Scientist: The target is a UBP-type domain-containing protein: MPQTACTHTDQIETVEPSAKGCEECLKMGDTWIHLRLCRSCGHVGCCDSSKNKHASKHFGQTNHPIVQSFEPGEDWLWCYIDNTYVEA

The starting nanobody, numbered sequentially like the target, is: EVQLVESGGGVVQPGGSLRLSCAASGFTSDLYSMYWYRQAAGIERELIAAIYYNDATYYVDSVKGRFTISRDNSENTMYLQMNSLRAEDTGLYYCATYPPLGPDGEEFYWGQGTLVTVSS

Computed backbone of the complex, before any changes:
Amino acid sequence: MPQTACTHTDQIETVEPSAKGCEECLKMGDTWIHLRLCRSCGHVGCCDSSKNKHASKHFGQTNHPIVQSFEPGEDWLWCYIDNTYVEA
Amino acid sequence: EVQLVESGGGVVQPGGSLRLSCAASGFTSDLYSMYWYRQAAGIERELIAAIYYNDATYYVDSVKGRFTISRDNSENTMYLQMNSLRAEDTGLYYCATYPPLGPDGEEFYWGQGTLVTVSS
């Protein structure tokens, strides 16, 4: 059956951002383009346009499905499993 | 539409200083991160410094301690102060920005470049 909406919104938690930039990039001394906030655990990682792609790697490691933009003025949510924006 | 115009390039002796400017237009706030790249002859354009929307900064090792990135939000202008210039700093200097456009956004805005020549 076609899926028209994400079914993983029950995994959205109240979280605290893990860092003020990409957590892994800060530790290794590297740069990022845009930031993503994991809405299961608070991991802050860099987007897929970034060199290191830490947010997608975090998804691959944890299977946490929902990220939120961590850029100022943005509040959209994205589901990695369903490849769609999420209505919260 | 975001537009970026670099200025301040020129010819200097080794050990000299230059201050590059990047005038930005089309922004409604200072919420975007901004970047300096340089391109030497025969080499791909390389990132050398970034200033993020929260004012955190990044520098590649070859310019740390010599270059300082900053911005003046009242003038929508980013700067690169370059001190202790070396011959290997010669190249075209570009400013860039990557406004957030959603999960798939990666639109780059670039300036035209400003030439820095450090004569040996």

Colleague: All structures and binding outcomes here are predicted, not measured.

Scientist: Does Y53W/A56I/P99R make the binder stick better in the prediction?

Colleague: Yes, predicted binding improves greatly, making this the incumbent. In CDR2, W53 stays against target P72 and trades tyrosine's hydrogen bond to the F70 backbone for one to E71. I56 reaches target K20, L26 and W32, where alanine had no steady contact, plausibly burying more nonpolar surface. In CDR3, R99 only grazes target H34, as proline did. No single mutation can take the credit.

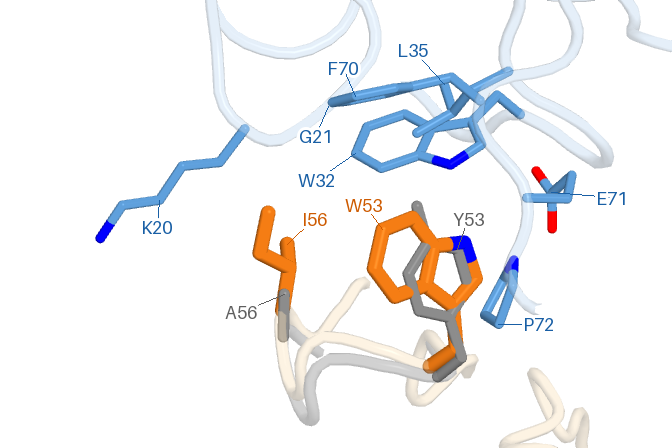
Y53W and A56I, with old side chains gray and new ones orange, near target K20, W32, E71 and P72 in blue. Throughout, dashed lines are the polar contacts of just the one model drawn; the description keeps to bonds found in a majority of the models.

Scientist: Does R99P/P100R/P103D improve predicted affinity?

Colleague: No, it drops sharply, and no reliable complex is modelled. Binder P100 lay against target H34 and E74, and P103 against target W76, W78 and Y85. The new charges may suit those surroundings poorly.

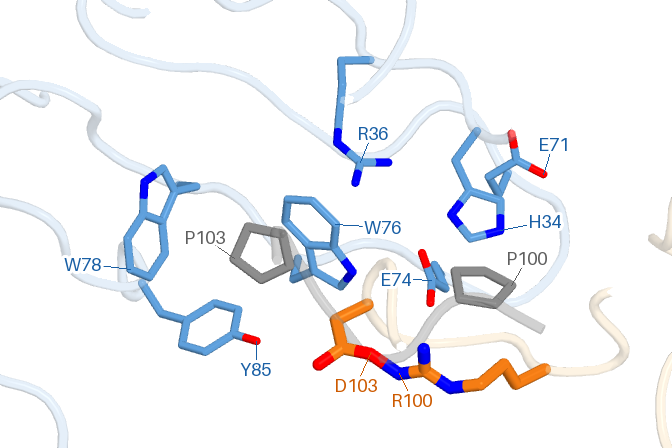
P103D and P100R laid onto the earlier design's pose, near target H34, R36, W76 and W78.

Scientist: Is modelled binding lower or higher after N54Y/G102F?

Colleague: Much lower, with no dependable pose. Binder N54 hydrogen-bonded to the target's K20 backbone, while G102 skimmed target R36, E74, W76 and Y85. Either aromatic ring might be too bulky.

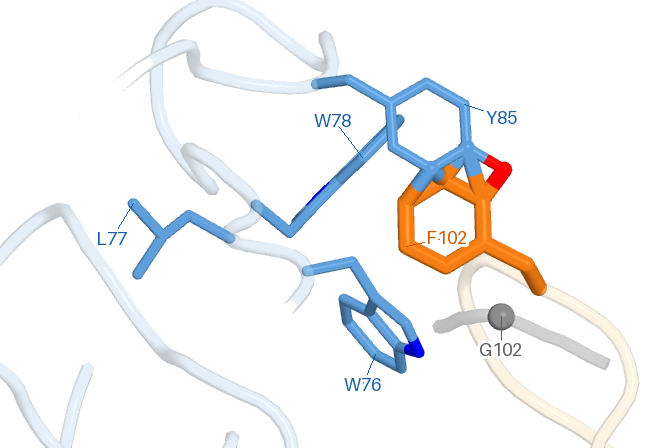
G102F near target W76, W78 and Y85.

Scientist: Should Y52D/P100E/G102D go into affinity maturation?

Colleague: No, it is predicted to undermine binding badly. Binder Y52 hydrogen-bonded to target T31 and the W32 backbone, and rested against W32. Losing that ring while adding three acids may be costly, but the pose is too uncertain to tell.

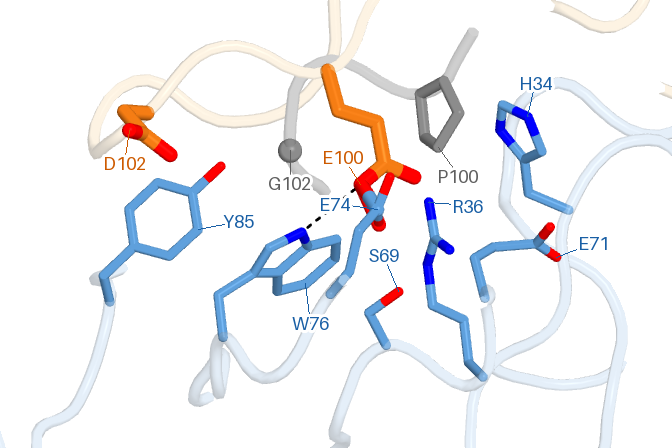
P100E and G102D near target H34, R36, E74 and W76.

Scientist: True or false: P100D is predicted to bind less tightly than the incumbent.

Colleague: False; it is predicted to bind more tightly and is carried forward. Aspartate keeps proline's contacts with target H34 and E74 and adds a salt bridge to R36. That attraction apparently outweighs the like charge of E74 nearby.

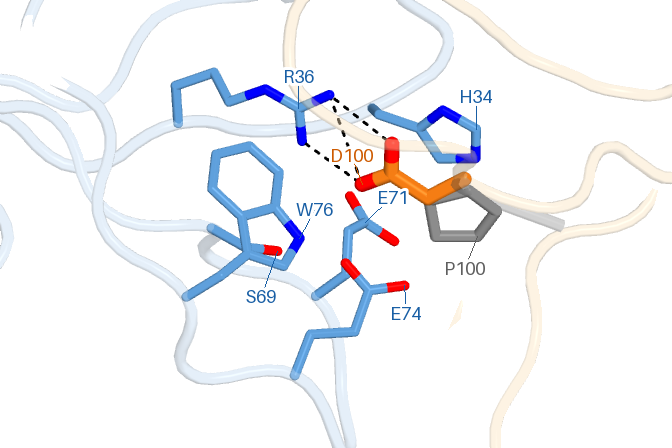
P100D near target H34, R36 and E74.

Scientist: Is I56W expected to make the binder stick better?

Colleague: No, predicted binding is far worse. Tryptophan touches target K20 and W32, as isoleucine does, plus L26, but binder Y35 loses its hydrogen bond to the target's W32 backbone. The larger ring may shift neighbouring contacts.

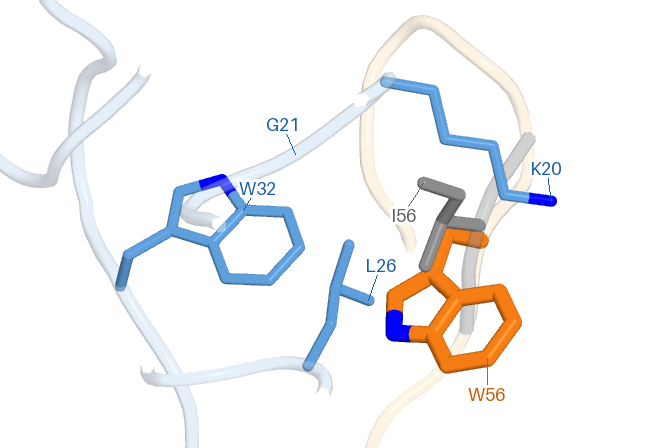
I56W near target K20, L26 and W32.

Scientist: Does N54Y alone improve computed affinity?

Colleague: No, computed affinity drops. Tyrosine leans on target K20 without asparagine's hydrogen bond to its backbone. Binder W53 also loses its bond to target E71, and I56 its contact with target W32. The small amide probably helps seat CDR2.

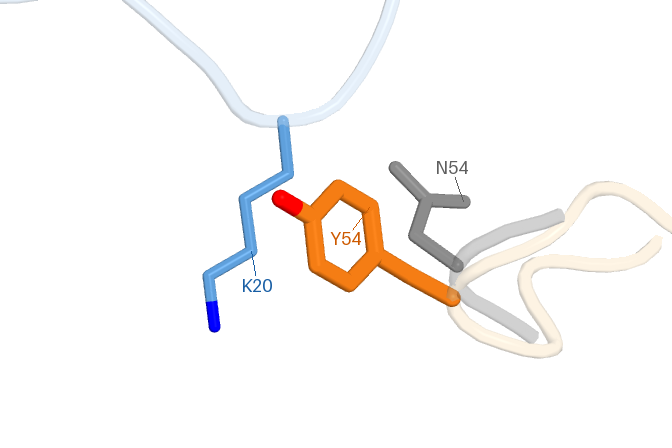
N54Y beside target K20.

Scientist: Is predicted binding lower or higher after Y98V/P103M?

Colleague: Higher, so this becomes the incumbent. V98 keeps the contact with target I33 and the backbone hydrogen bond to H34, and now also nestles against H34. M103 covers target W76, W78 and Y85 like proline, adding a backbone hydrogen bond to Y85. Flexible, nonpolar methionine plausibly suits these rings, though either mutation could drive the gain. Binder Y35 loses its bond to target W32 here too, so that bond looks dispensable.

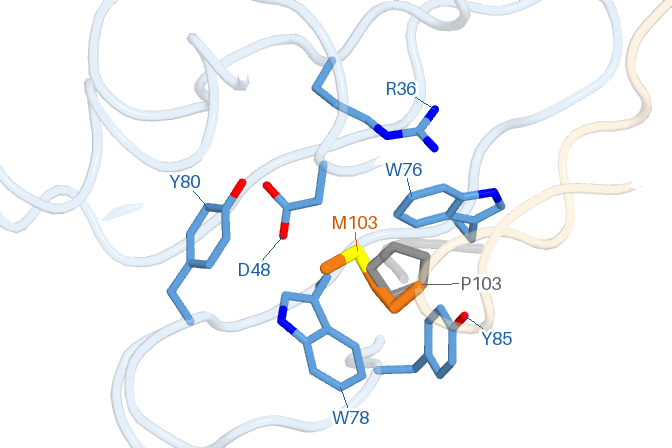
P103M near target W76, W78 and Y85.

Scientist: Does Y52W/Y58L/M103Y belong in affinity maturation?

Colleague: No, modelled binding suffers greatly. W52 lacks tyrosine's hydrogen bond to target T31, and L58 touches target G29 and D30 instead of D30 and T31. Y103 adds a hydrogen bond to target D48 and contact with Y80, and binder G102's backbone bonds to target R36, but these additions do not rescue the variant.

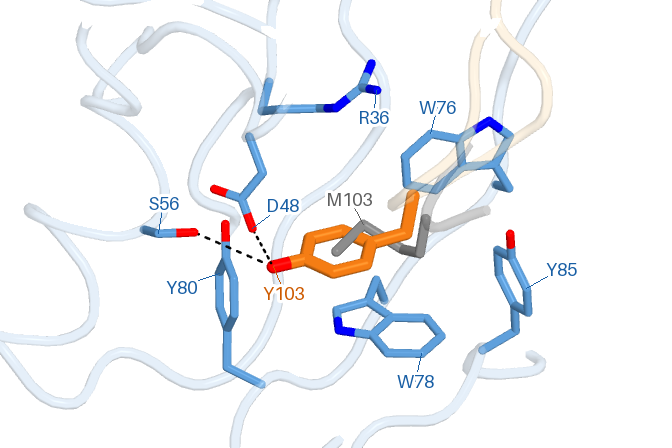
M103Y near target D48, W76, W78, Y80 and Y85.

Scientist: True or false: Y58L/D100S/M103P binds less tightly than the incumbent in the model.

Colleague: True, predicted binding weakens. S100 hydrogen-bonds to target E74 but gives up the R36 salt bridge. P103 keeps the aromatic contacts without the backbone bond to target Y85. L58 leaves target D30, and binder Y52 loses its bond to target T31. Any of these losses could contribute.

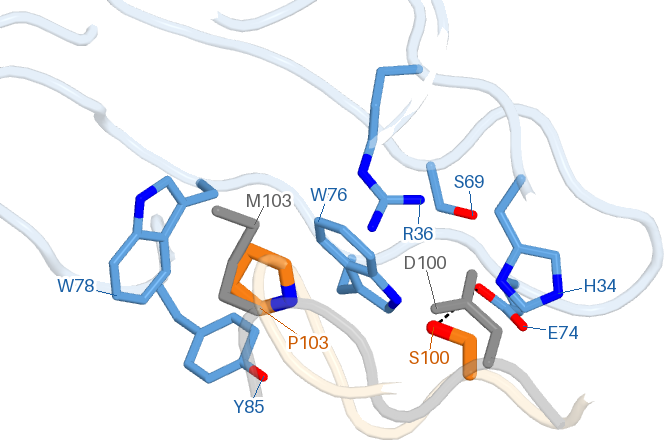
M103P and D100S near target R36, E74, W76 and Y85.

Scientist: Does D100E/G102E/G105N make the modelled binder stick better?

Colleague: No, predicted binding stays roughly level, and the incumbent remains. E100 preserves the salt bridge to target R36, while E102 and N105, like the glycines, hardly meet the target. Binder D104 gains bonds to target R36 and D48, perhaps offsetting hydrogen bonds lost from binder Y35 and V98.

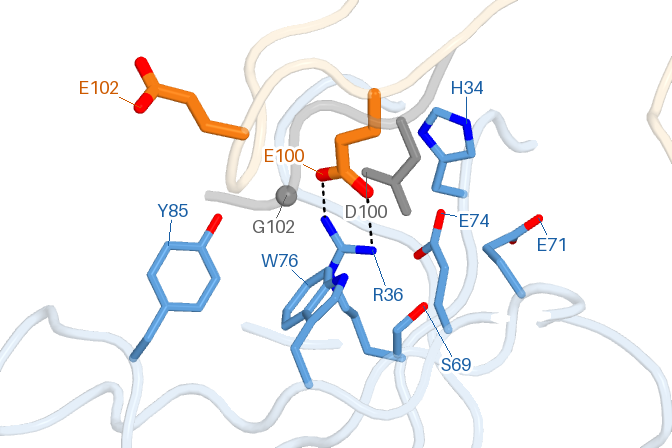
D100E and G102E near target H34, R36, E74 and Y85.

Scientist: Does Y58N improve expected affinity?

Colleague: No, expected affinity falls. The tyrosine lay across target D30 and T31. Asparagine still touches T31 and hydrogen-bonds to the D30 backbone, but binder Y52 loses its bond to target T31. The ring at 58 may therefore also support its neighbour.

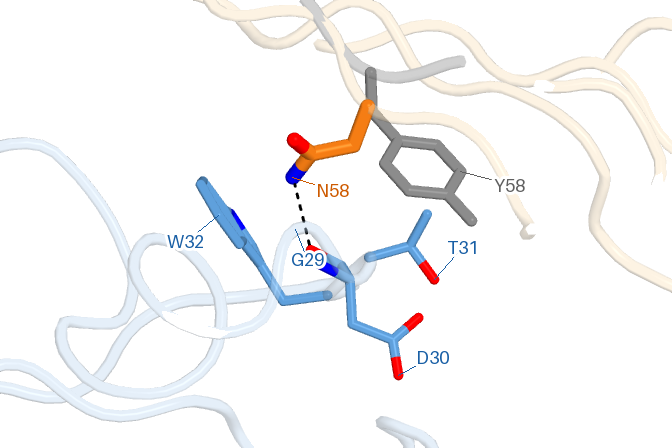
Y58N near target D30, T31 and W32.

Scientist: Is computed binding lower or higher after Y52F/M103D?

Colleague: Far lower. F52 still meets target W32 but, lacking a hydroxyl, loses the hydrogen bonds to T31 and W32. D103 keeps the backbone bond to target Y85 but loses W76 and puts a charge against aromatic rings. Both changes look unfavorable, though this round cannot separate them.

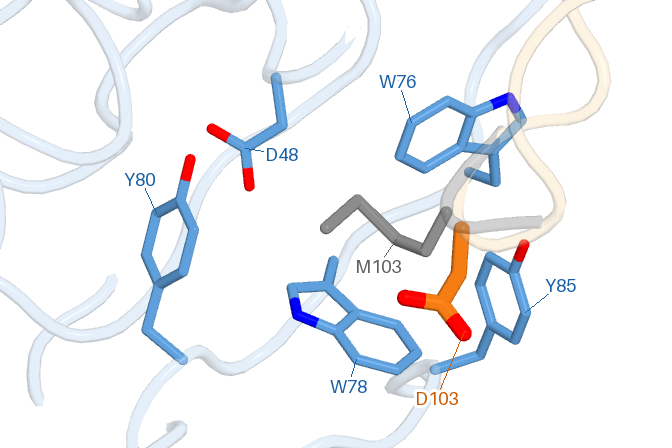
M103D near target W76, W78 and Y85.

Scientist: Should Y58L/D100Y be taken into affinity maturation?

Colleague: No, it is predicted to weaken binding. Y100 spreads over target I33, H34, E71 and E74 and bonds to the I33 backbone, but cannot form the R36 salt bridge. L58 again leaves target D30, and binder Y52 loses its bond to target T31. Broader contact apparently fails to replace these interactions.

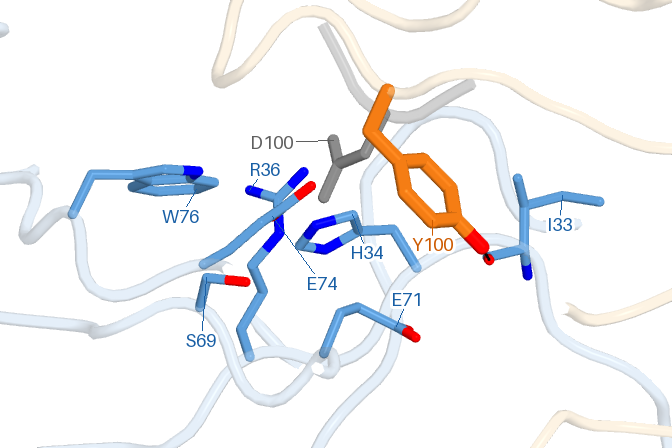
D100Y near target I33, H34, R36 and E74.

Scientist: True or false: Y52W/Y58L/D100E is expected to bind less tightly than the incumbent.

Colleague: True, much less tightly in the prediction. E100 retains the salt bridge to target R36, though close to acidic E71 and E74. W52 again lacks the bond to target T31, while L58 touches target G29, D30 and T31. Both variants carrying Y52W/Y58L fare badly, which casts suspicion on that pair.

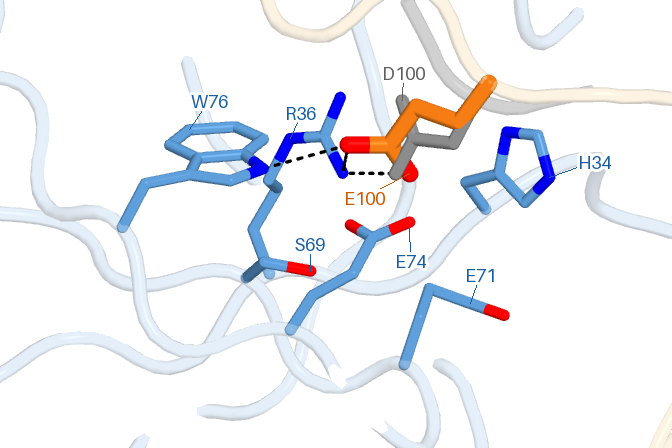
D100E near target R36, E71, E74 and W76.

Scientist: Is V98E/D100I predicted to make the binder stick better?

Colleague: No, modelled binding is much worse. E98 hydrogen-bonds to target H34 but loses valine's backbone bond there and its contact with I33. I100 touches only target H34. Giving up both a nonpolar contact and the salt bridge is a likely cause.

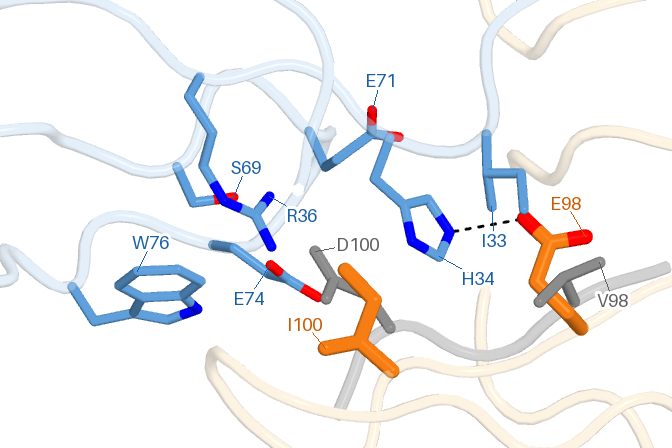
D100I and V98E near target I33, H34 and R36.

Scientist: Does W53Y/G102Q improve predicted affinity?

Colleague: No, predicted affinity declines. Y53 touches target L35, E71 and P72, and swaps tryptophan's hydrogen bond to E71 for one to the F70 backbone. Q102 settles against target W76 and Y85, which glycine only brushed, and hydrogen-bonds to Y85. These contacts do not explain the decline.

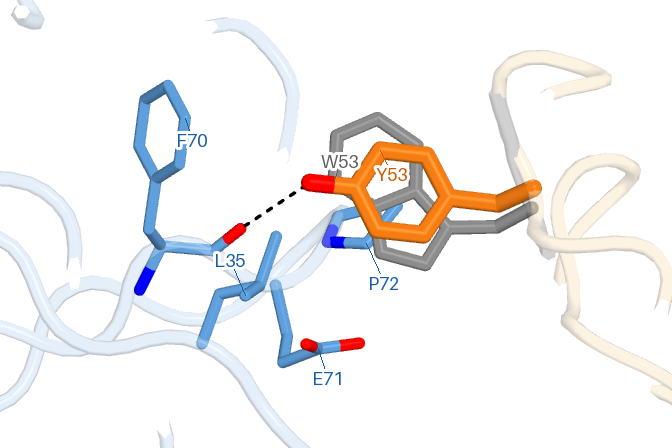
W53Y near target L35, F70, E71 and P72.

Scientist: Which design comes out best overall?

Colleague: The one carrying Y53W/A56I/Y98V/P99R/P100D/P103M, which has a confidently modelled interface and is predicted to bind far better than the start: EVQLVESGGGVVQPGGSLRLSCAASGFTSDLYSMYWYRQAAGIERELIAAIYWNDITYYVDSVKGRFTISRDNSENTMYLQMNSLRAEDTGLYYCATVRDLGMDGEEFYWGQGTLVTVSS

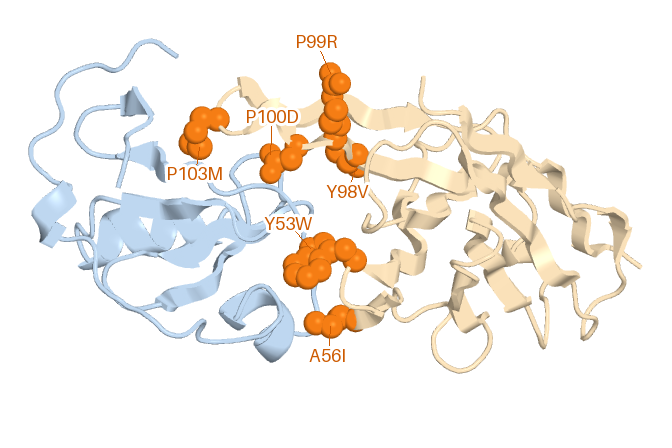
The final complex, target pale blue and binder pale orange, with side chains that differ from the start as orange spheres.

Scientist: What does this target want from a binder?

Colleague: In CDR2, the predictions favor tyrosines at 52 and 58 against the target's D30 to W32 loop, asparagine at 54 for the target's K20 backbone, and a medium-sized nonpolar residue, isoleucine, at 56. Tryptophan at 53 appears to suit target E71 and P72, though it never changes alone.

In CDR3, they favor an acid at 100 to pair with target R36, with aspartate best supported. They also favor, as a pair, valine at 98 against target I33 and H34 and methionine at 103 against target W76, W78 and Y85.

They disfavor tyrosine at 54, tryptophan at 56 and asparagine at 58. Judging only from combined mutations, they also argue against replacing Y52, removing the acid at 100, or placing an acid at 98 or 103.